# Interface mutations in a minibinder against a Campylobacter methyltransferase

The target was a class I SAM-dependent methyltransferase from Campylobacter concisus, possibly a single domain: MLEHAKQNAKQAGVDNINFIQKSWSDEEEVKDLPKHDIVIASRSLGLFDIKKLCKFAKKYVVMTSFLMDHPSLKDIWQDFLKGIKDENEAGLSDRRFGYNFIFNIAYDMGVNPNLKIIDTIFERDFASLEEAFSYFRFVGEIAPEKEEIYKENVKSYLTKTKSGFKFKRETRSYLIWWDVREMKFE

The starting binder had 67 residues: HLTKKQRERIESIIVKAAKKLLRIFSEVDGSGMAELTVDDDSDDEESIKSIPFPDGFDPKLFFKLFN

The binder's first helix lay across target Val62, Leu175 and Trp177, its first strand paired with target Asn16–Ile20, and its C-terminal region ran along target Ile38–Ser42. All structures and outcomes here were computed, not measured. Each design was compared with the incumbent, the best design so far. Mutated residues belong to the binder, and their contact partners to the target.

## Along the target's strands

The first design had leucine in place of Pro52, which lacked steady contacts, and asparagine in place of Phe63, which touched target Ile40 and Ser42. Following these mutations, the complex showed improved predicted binding, and the design became the incumbent. In a shifted pose, Leu52 packed against target Leu33, His36 and Val39 and made backbone hydrogen bonds with Ile38 and Ile40, while Asn63 bonded to the Phe138 backbone. Replacing proline frees a backbone NH, which plausibly aided strand pairing, though neither mutation was tested alone.

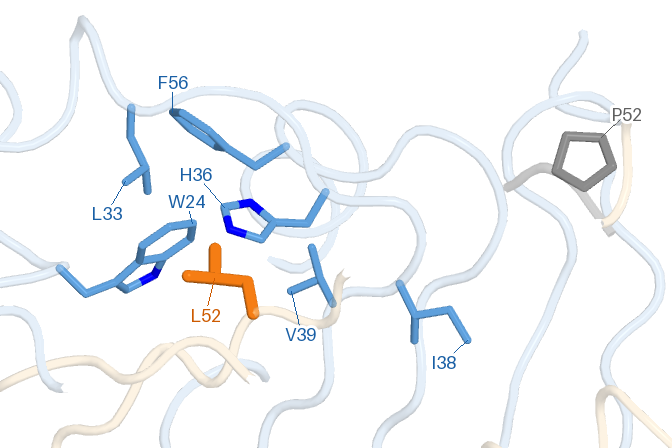
Leucine in place of Pro52 near target Leu33, His36, Ile38 and Val39, with the old side chain gray, the new orange and target residues blue. Only one of the repeated predictions is pictured each time, with dashes for its possible hydrogen bonds; the text goes by what most predictions agree on, which may be fewer bonds.

Next came leucine in place of Arg23, isoleucine in place of Ser31, phenylalanine in place of Leu36 and methionine in place of Leu52. The old residues touched, respectively, target Ala12, Ser23, Asn16–Ile17 and the Ile38–Ile40 strand. This variant was predicted to engage the target far less strongly than the incumbent. The pose moved, Phe36 lay against target Asp37, Ile38 and Tyr60, and Met52 lacked the backbone bonds, suggesting disrupted pairing.

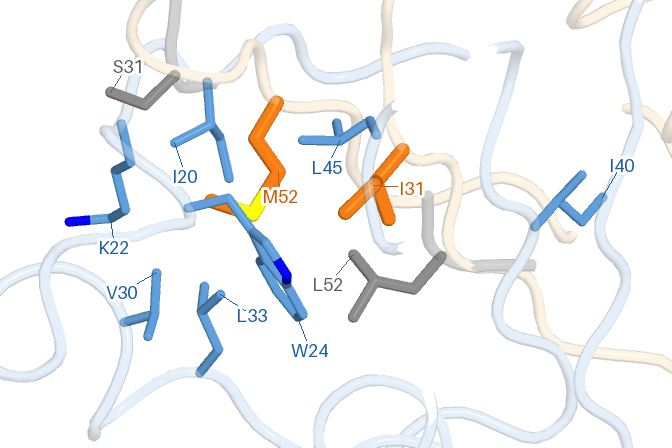
Methionine at 52 and isoleucine at 31 near target Trp24, Leu33 and Leu45.

Glutamine in place of Ile14 and lysine in place of Glu27 accompanied glycine in place of Glu35 and leucine in place of Phe53. Ile14 had touched target Val62 and Trp177, Glu27 Arg43 and Arg124, Glu35 Asn18 and His36, and Phe53 Ile17 and Ile40. The modelled hold was far weaker, with no reliable pose. Lysine facing arginines, or glycine loosening a strand, could have contributed.

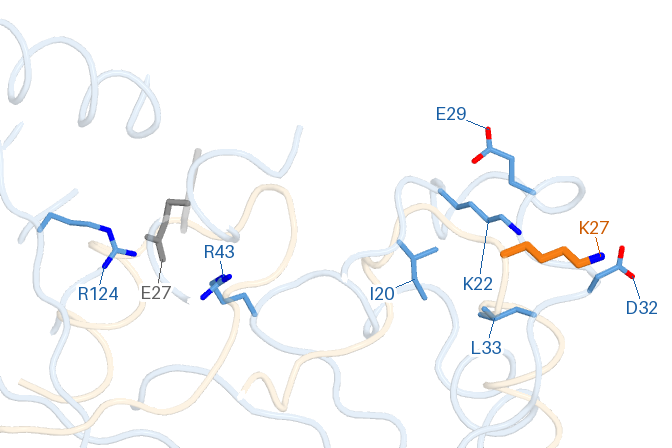
Lysine at 27, overlaid on the earlier pose, with target Arg43 and Arg124.

Aspartate in place of Met33, which packed against target Ile20, Trp24 and Leu33, was paired with tryptophan in place of Pro59, which grazed Phe138. Following these mutations, predicted binding was greatly impaired, and the placement was uncertain. A charge probably suited methionine's nonpolar surroundings poorly.

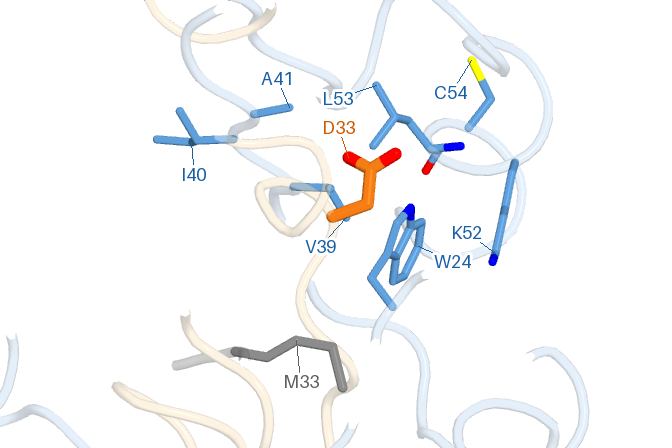
Aspartate at 33, overlaid on the earlier pose, with target Trp24, Val39 and Ile40.

## The first helix and its neighbours

One design combined tyrosine in place of Ala17, isoleucine in place of Arg23, leucine in place of Glu27 and threonine in place of Glu35. Ala17 had grazed target Ile40, Arg23 touched Ala12, and the glutamates bonded to the arginines and His36, respectively. The variant was predicted to engage far less strongly than the incumbent. Without a dependable pose, the cause remained unclear.

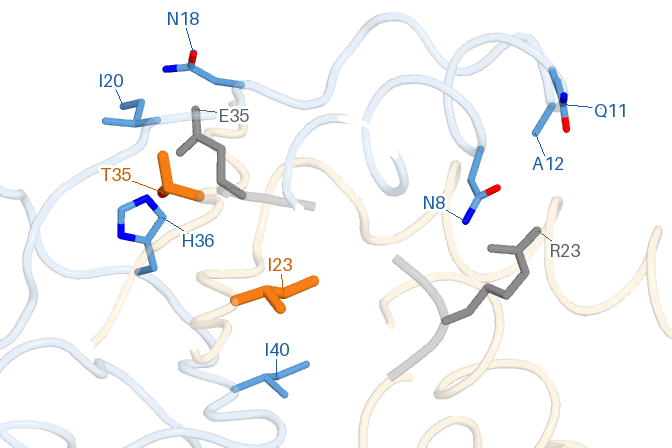
Threonine at 35 and isoleucine at 23 near target Ala12, Asn18 and His36.

Arginine in place of Leu21, which touched target Ile40 and Ser42, came with tyrosine in place of Ile24, which nestled among Ala5, Ala9, Val14 and Phe19. The computed hold was much weaker, and no trustworthy pose emerged. Buried charge or excess bulk may have been responsible.

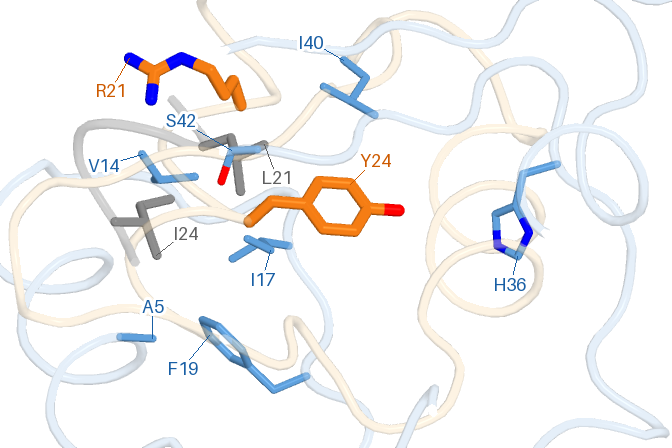
Tyrosine at 24 and arginine at 21, overlaid on the earlier pose, with target Ala5, Phe19 and Ile40.

Another design had aspartate in place of Gly32, Ala34 and Glu35, all along target Ile17–Lys22, and leucine in place of Phe53, which touched Ile17 and Ile40. Predicted binding was severely impaired, without a credible pose. Aspartate favors strands poorly, and position 34 faced nonpolar target Ile17 and Phe19.

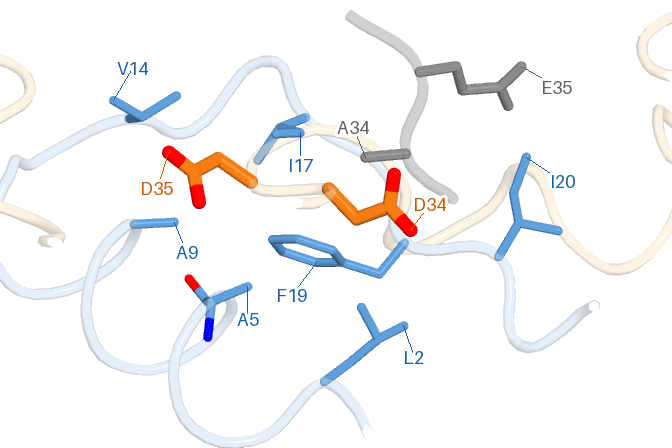
Aspartates at 34 and 35, overlaid on the earlier pose, with target Ile17, Phe19 and Ile20.

## The tail, central loop and second strand

Tyrosine in place of Ala17, beside target Ile40, returned with arginine in place of Lys60, which had no steady partner. The design also had tyrosine in place of Phe66 and aspartate in place of Asn67, both previously touching target Lys74. It was predicted to engage about as strongly as the incumbent, which was retained. Tyr17 only brushed the target and the other new residues lacked steady contacts, so the tail's contacts seemed dispensable.

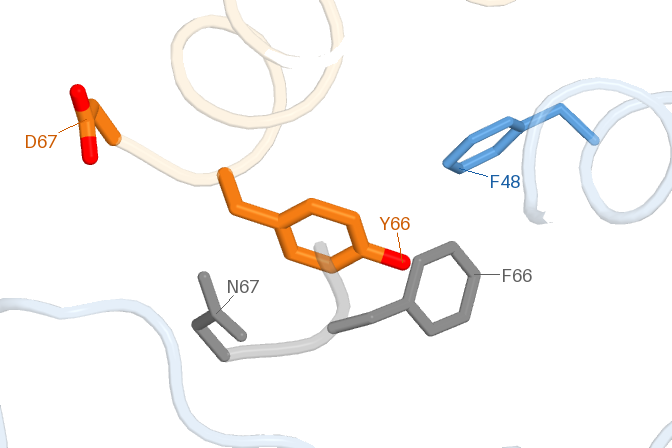
Tyrosine at 66 and aspartate at 67 with target Phe48.

Leucine in place of Ile24 and Pro54 accompanied phenylalanine in place of Glu27 and arginine in place of Asn67. The old residues touched, respectively, the target's Ala5 pocket, Trp24 and Val39, the arginines, and Lys74. The modelled hold was essentially unchanged, and the incumbent stayed. Phe27 packed against target Trp77, Phe122 and Phe138, and Leu54 added backbone bonds with Ile40 and Ser42. Lost salt bridges and reduced packing at 24 may have offset these gains.

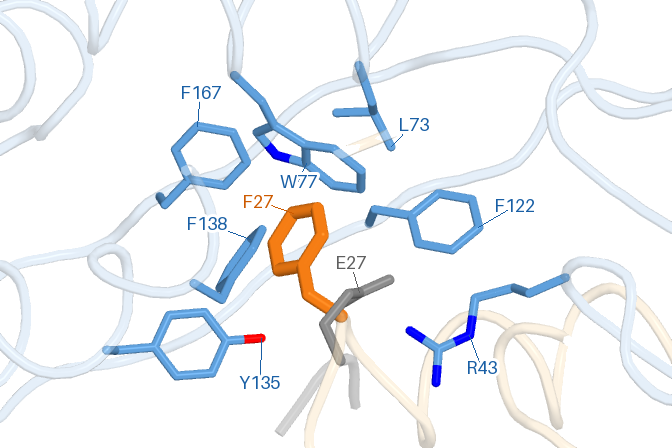
Phenylalanine at 27 near target Trp77, Phe122 and Phe138.

The same mutations at Glu27 and Asn67 were combined with phenylalanine in place of Leu22, which grazed target Thr64, and lysine in place of Leu52, which paired with Ile38 and Ile40. Predicted binding was greatly impaired. Phe22 packed more extensively, but the pose shifted and Lys52 lacked the backbone bonds, again implicating strand pairing.

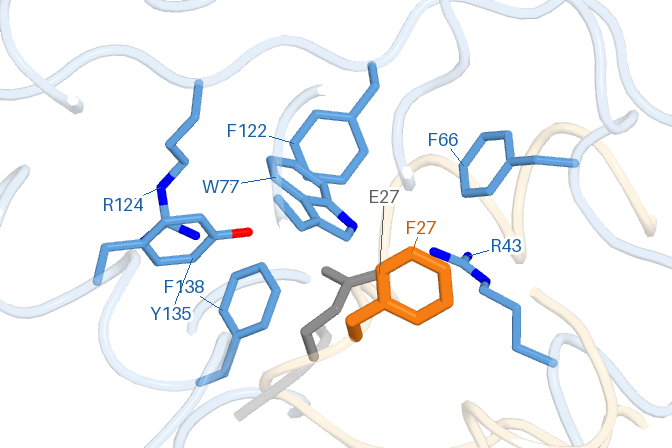
Phenylalanine at 27 near target Phe66, Trp77 and Phe138.

The next design had alanine in place of Val28, serine in place of Thr37, isoleucine in place of Pro54 and tyrosine in place of Asp55. Val28 had touched target His4 and Tyr135, Thr37 Asn16, and Pro54 Trp24 and Val39, while Asp55 grazed Arg43. This variant was predicted to engage more strongly and became the incumbent. Ile54 made backbone bonds with target Ile40 and Ser42, Ala28 and Tyr55 reached Met1, and Ser37 kept the Asn16 bonds. Longer pairing may have helped, but Leu54 had made those bonds without a net gain.

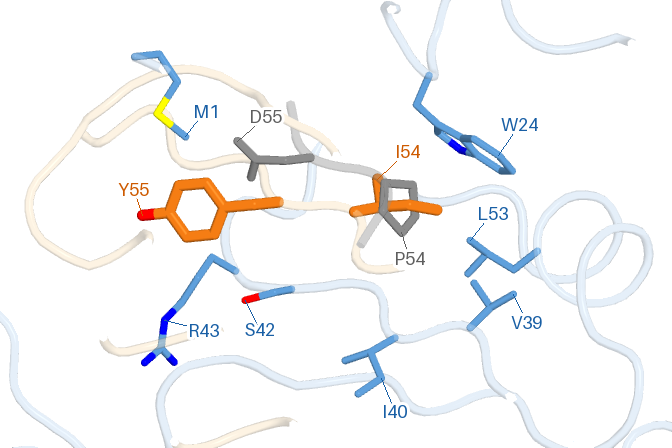
Isoleucine at 54 and tyrosine at 55 near target Met1, Trp24, Ile40 and Ser42.

## The helix ends and flanking strands

Arginine in place of Glu11, which formed a salt bridge with target Lys116, was paired with aspartate in place of Glu27, now near Glu123 and Asp125. The computed hold was about the same, and neither mutation was kept. Arg11 faced a like charge but still touched target Trp177, and Asp27 bonded to Asn8. The salt bridge appeared nonessential.

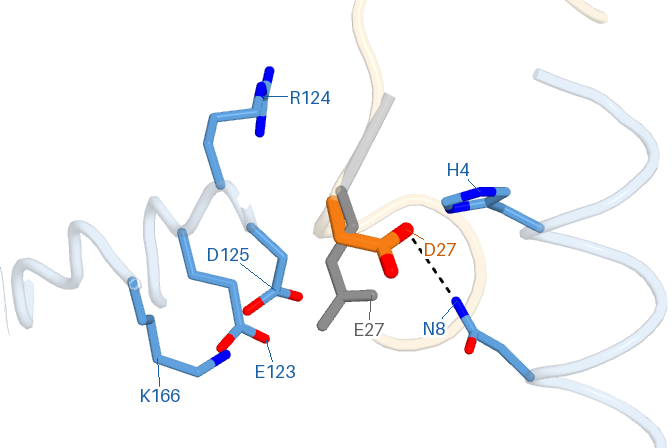
Aspartate at 27 near target Asn8, Glu123 and Asp125.

Glycine in place of Ser26 came with methionine in place of Lys49; the old residues made backbone bonds to target Arg124 and Asp37, respectively. Following these mutations, predicted binding was impaired. Met49 packed against target Asp37 and Ile38, but both bonds disappeared, which may explain the decline.

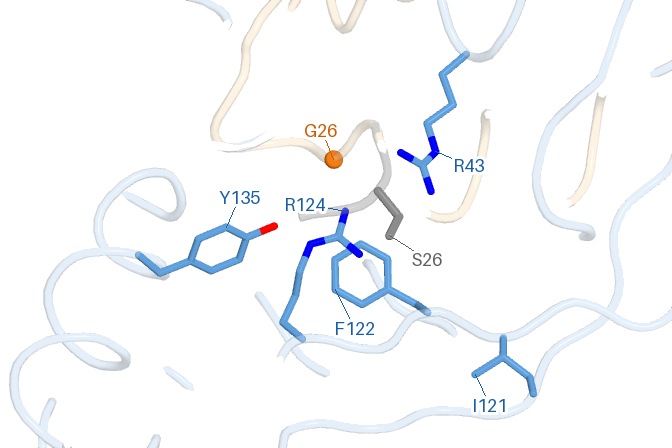
Glycine at 26 near target Arg43, Phe122 and Arg124.

Phenylalanine in place of Glu27, aspartate in place of Met33, isoleucine in place of Phe53 and arginine in place of Asn67 followed. Their predecessors touched, respectively, target Glu123, the Trp24 patch, Ile40 and Ser42, and Lys74. The variant was predicted to engage less strongly than the incumbent. Phe27 reached the target's aromatic cluster, but Asp33 retained only Ile20 and Ile53 only Ile40, suggesting that lost strand packing mattered more.

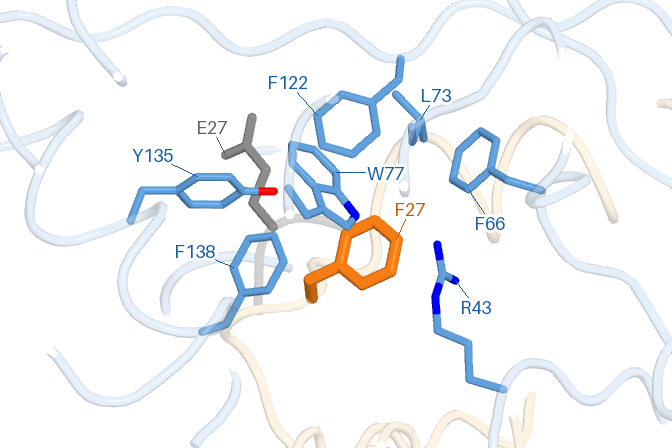
Phenylalanine at 27 near target Phe66, Trp77, Phe122 and Phe138.

Methionine in place of Leu22 and isoleucine in place of Glu35 joined alanine in place of Ser50 and tryptophan in place of Tyr55. Leu22 had touched target Thr64, Glu35 Asn18 and His36, Ser50 Asp37 and Ile38, and Tyr55 Met1. The modelled hold was far weaker. In a shifted pose, positions 35 and 50 lost their hydrogen bonds, probably loosening both strands.

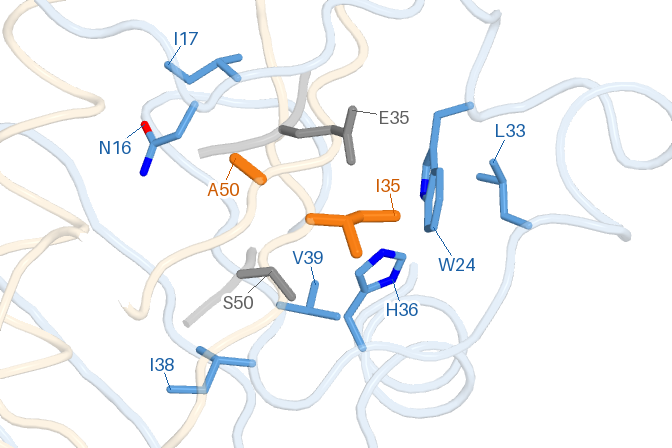
Isoleucine at 35 and alanine at 50 near target Ile17, His36 and Val39.

Proline in place of Leu22, which touched target Thr64, accompanied isoleucine in place of Leu52, which lay along His36–Ile40. Predicted binding was impaired. Ile52 preserved the pairing, while Pro22 lost the Thr64 contact and may have distorted the helix.

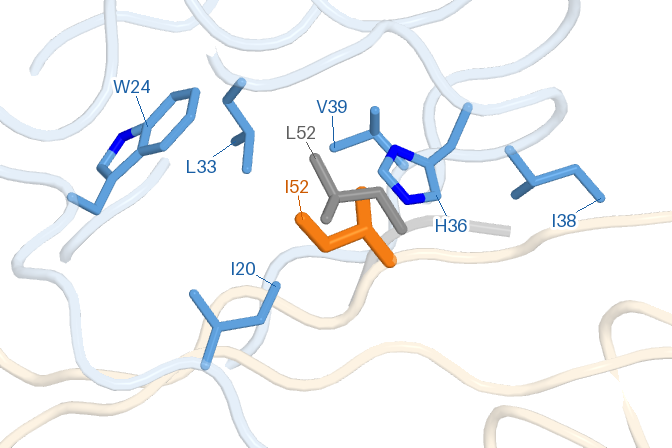
Isoleucine at 52 near target Leu33, His36, Ile38 and Val39.

Methionine in place of Ile14 and leucine in place of Ile48, both touching target Ile38, joined phenylalanine in place of Glu27, beside Glu123, and glycine in place of Asp29, bonded to Arg124 and Tyr135. This variant was predicted to engage less strongly than the incumbent. Met14 and Leu48 still packed and Phe27 met target Phe138, but Gly29 lost its polar bonds, a possible cause.

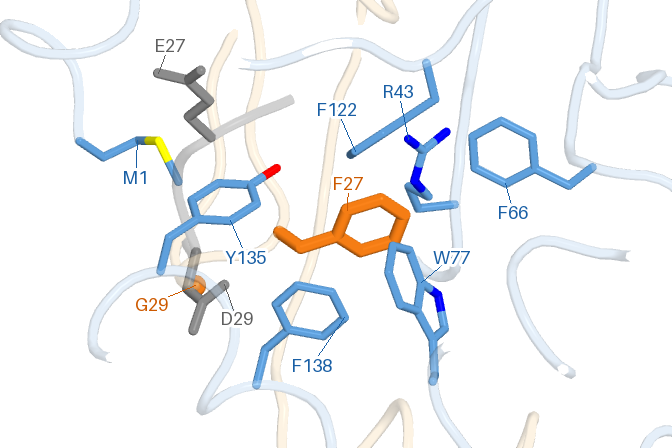
Phenylalanine at 27 and glycine at 29 near target Arg43, Tyr135 and Phe138.

Those mutations at Glu27 and Asp29 were also combined with valine in place of Glu35, bonded to target Asn18 and His36, and lysine in place of Leu52, paired with Ile38 and Ile40. The computed hold was much weaker. The pose moved and neither Val35 nor Lys52 kept its backbone bonds, consistent with disturbed pairing.

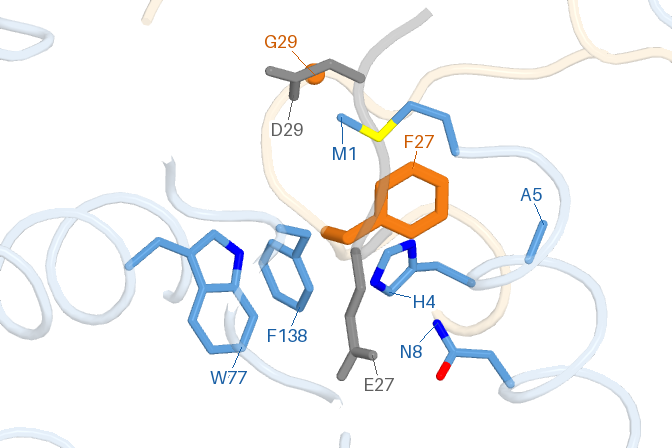
Phenylalanine at 27 and glycine at 29 near target Met1, His4 and Phe138.

## What the predictions favor

The best design carried Ala28, Ser37, Leu52, Ile54, Tyr55 and Asn63, and had a confidently modelled interface with far better predicted binding than the start: HLTKKQRERIESIIVKAAKKLLRIFSEADGSGMAELSVDDDSDDEESIKSILFIYGFDPKLFNKLFN

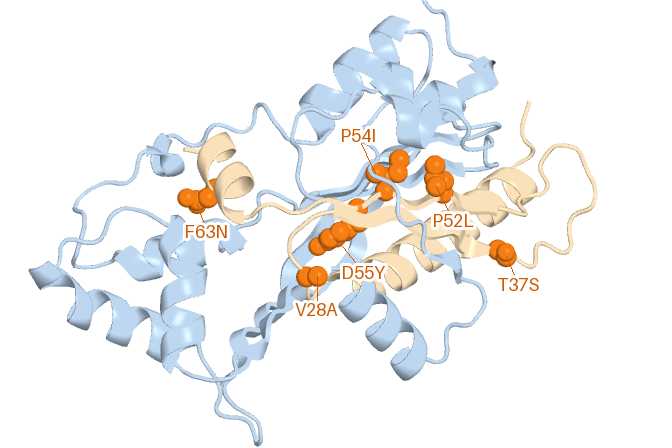
The final complex, with the target pale blue, the binder pale orange and mutated side chains as orange spheres.

The predictions favored backbone pairing along both target Asn16–Ile20 and Asp37–Ser44, with leucine at binder position 52 and isoleucine at 54 rather than prolines. Nonpolar binder residues Ile14, Ile24, Phe25, Met33, Ala34 and Phe53 covered the target's hydrophobic patches, while Asp29, Glu35 and Ser50 supplied polar bonds. Binder positions 11, 27 and the tail appeared more permissive, although phenylalanine at 27 never accompanied an improvement.

The predictions disfavored designs with charges at binder positions 21, 33, 34 or 52, tyrosine at 24, proline at 22, glycine at 26 or 29, or any tested replacement of Glu35. Because mutations always came in groups, these preferences remained inferences.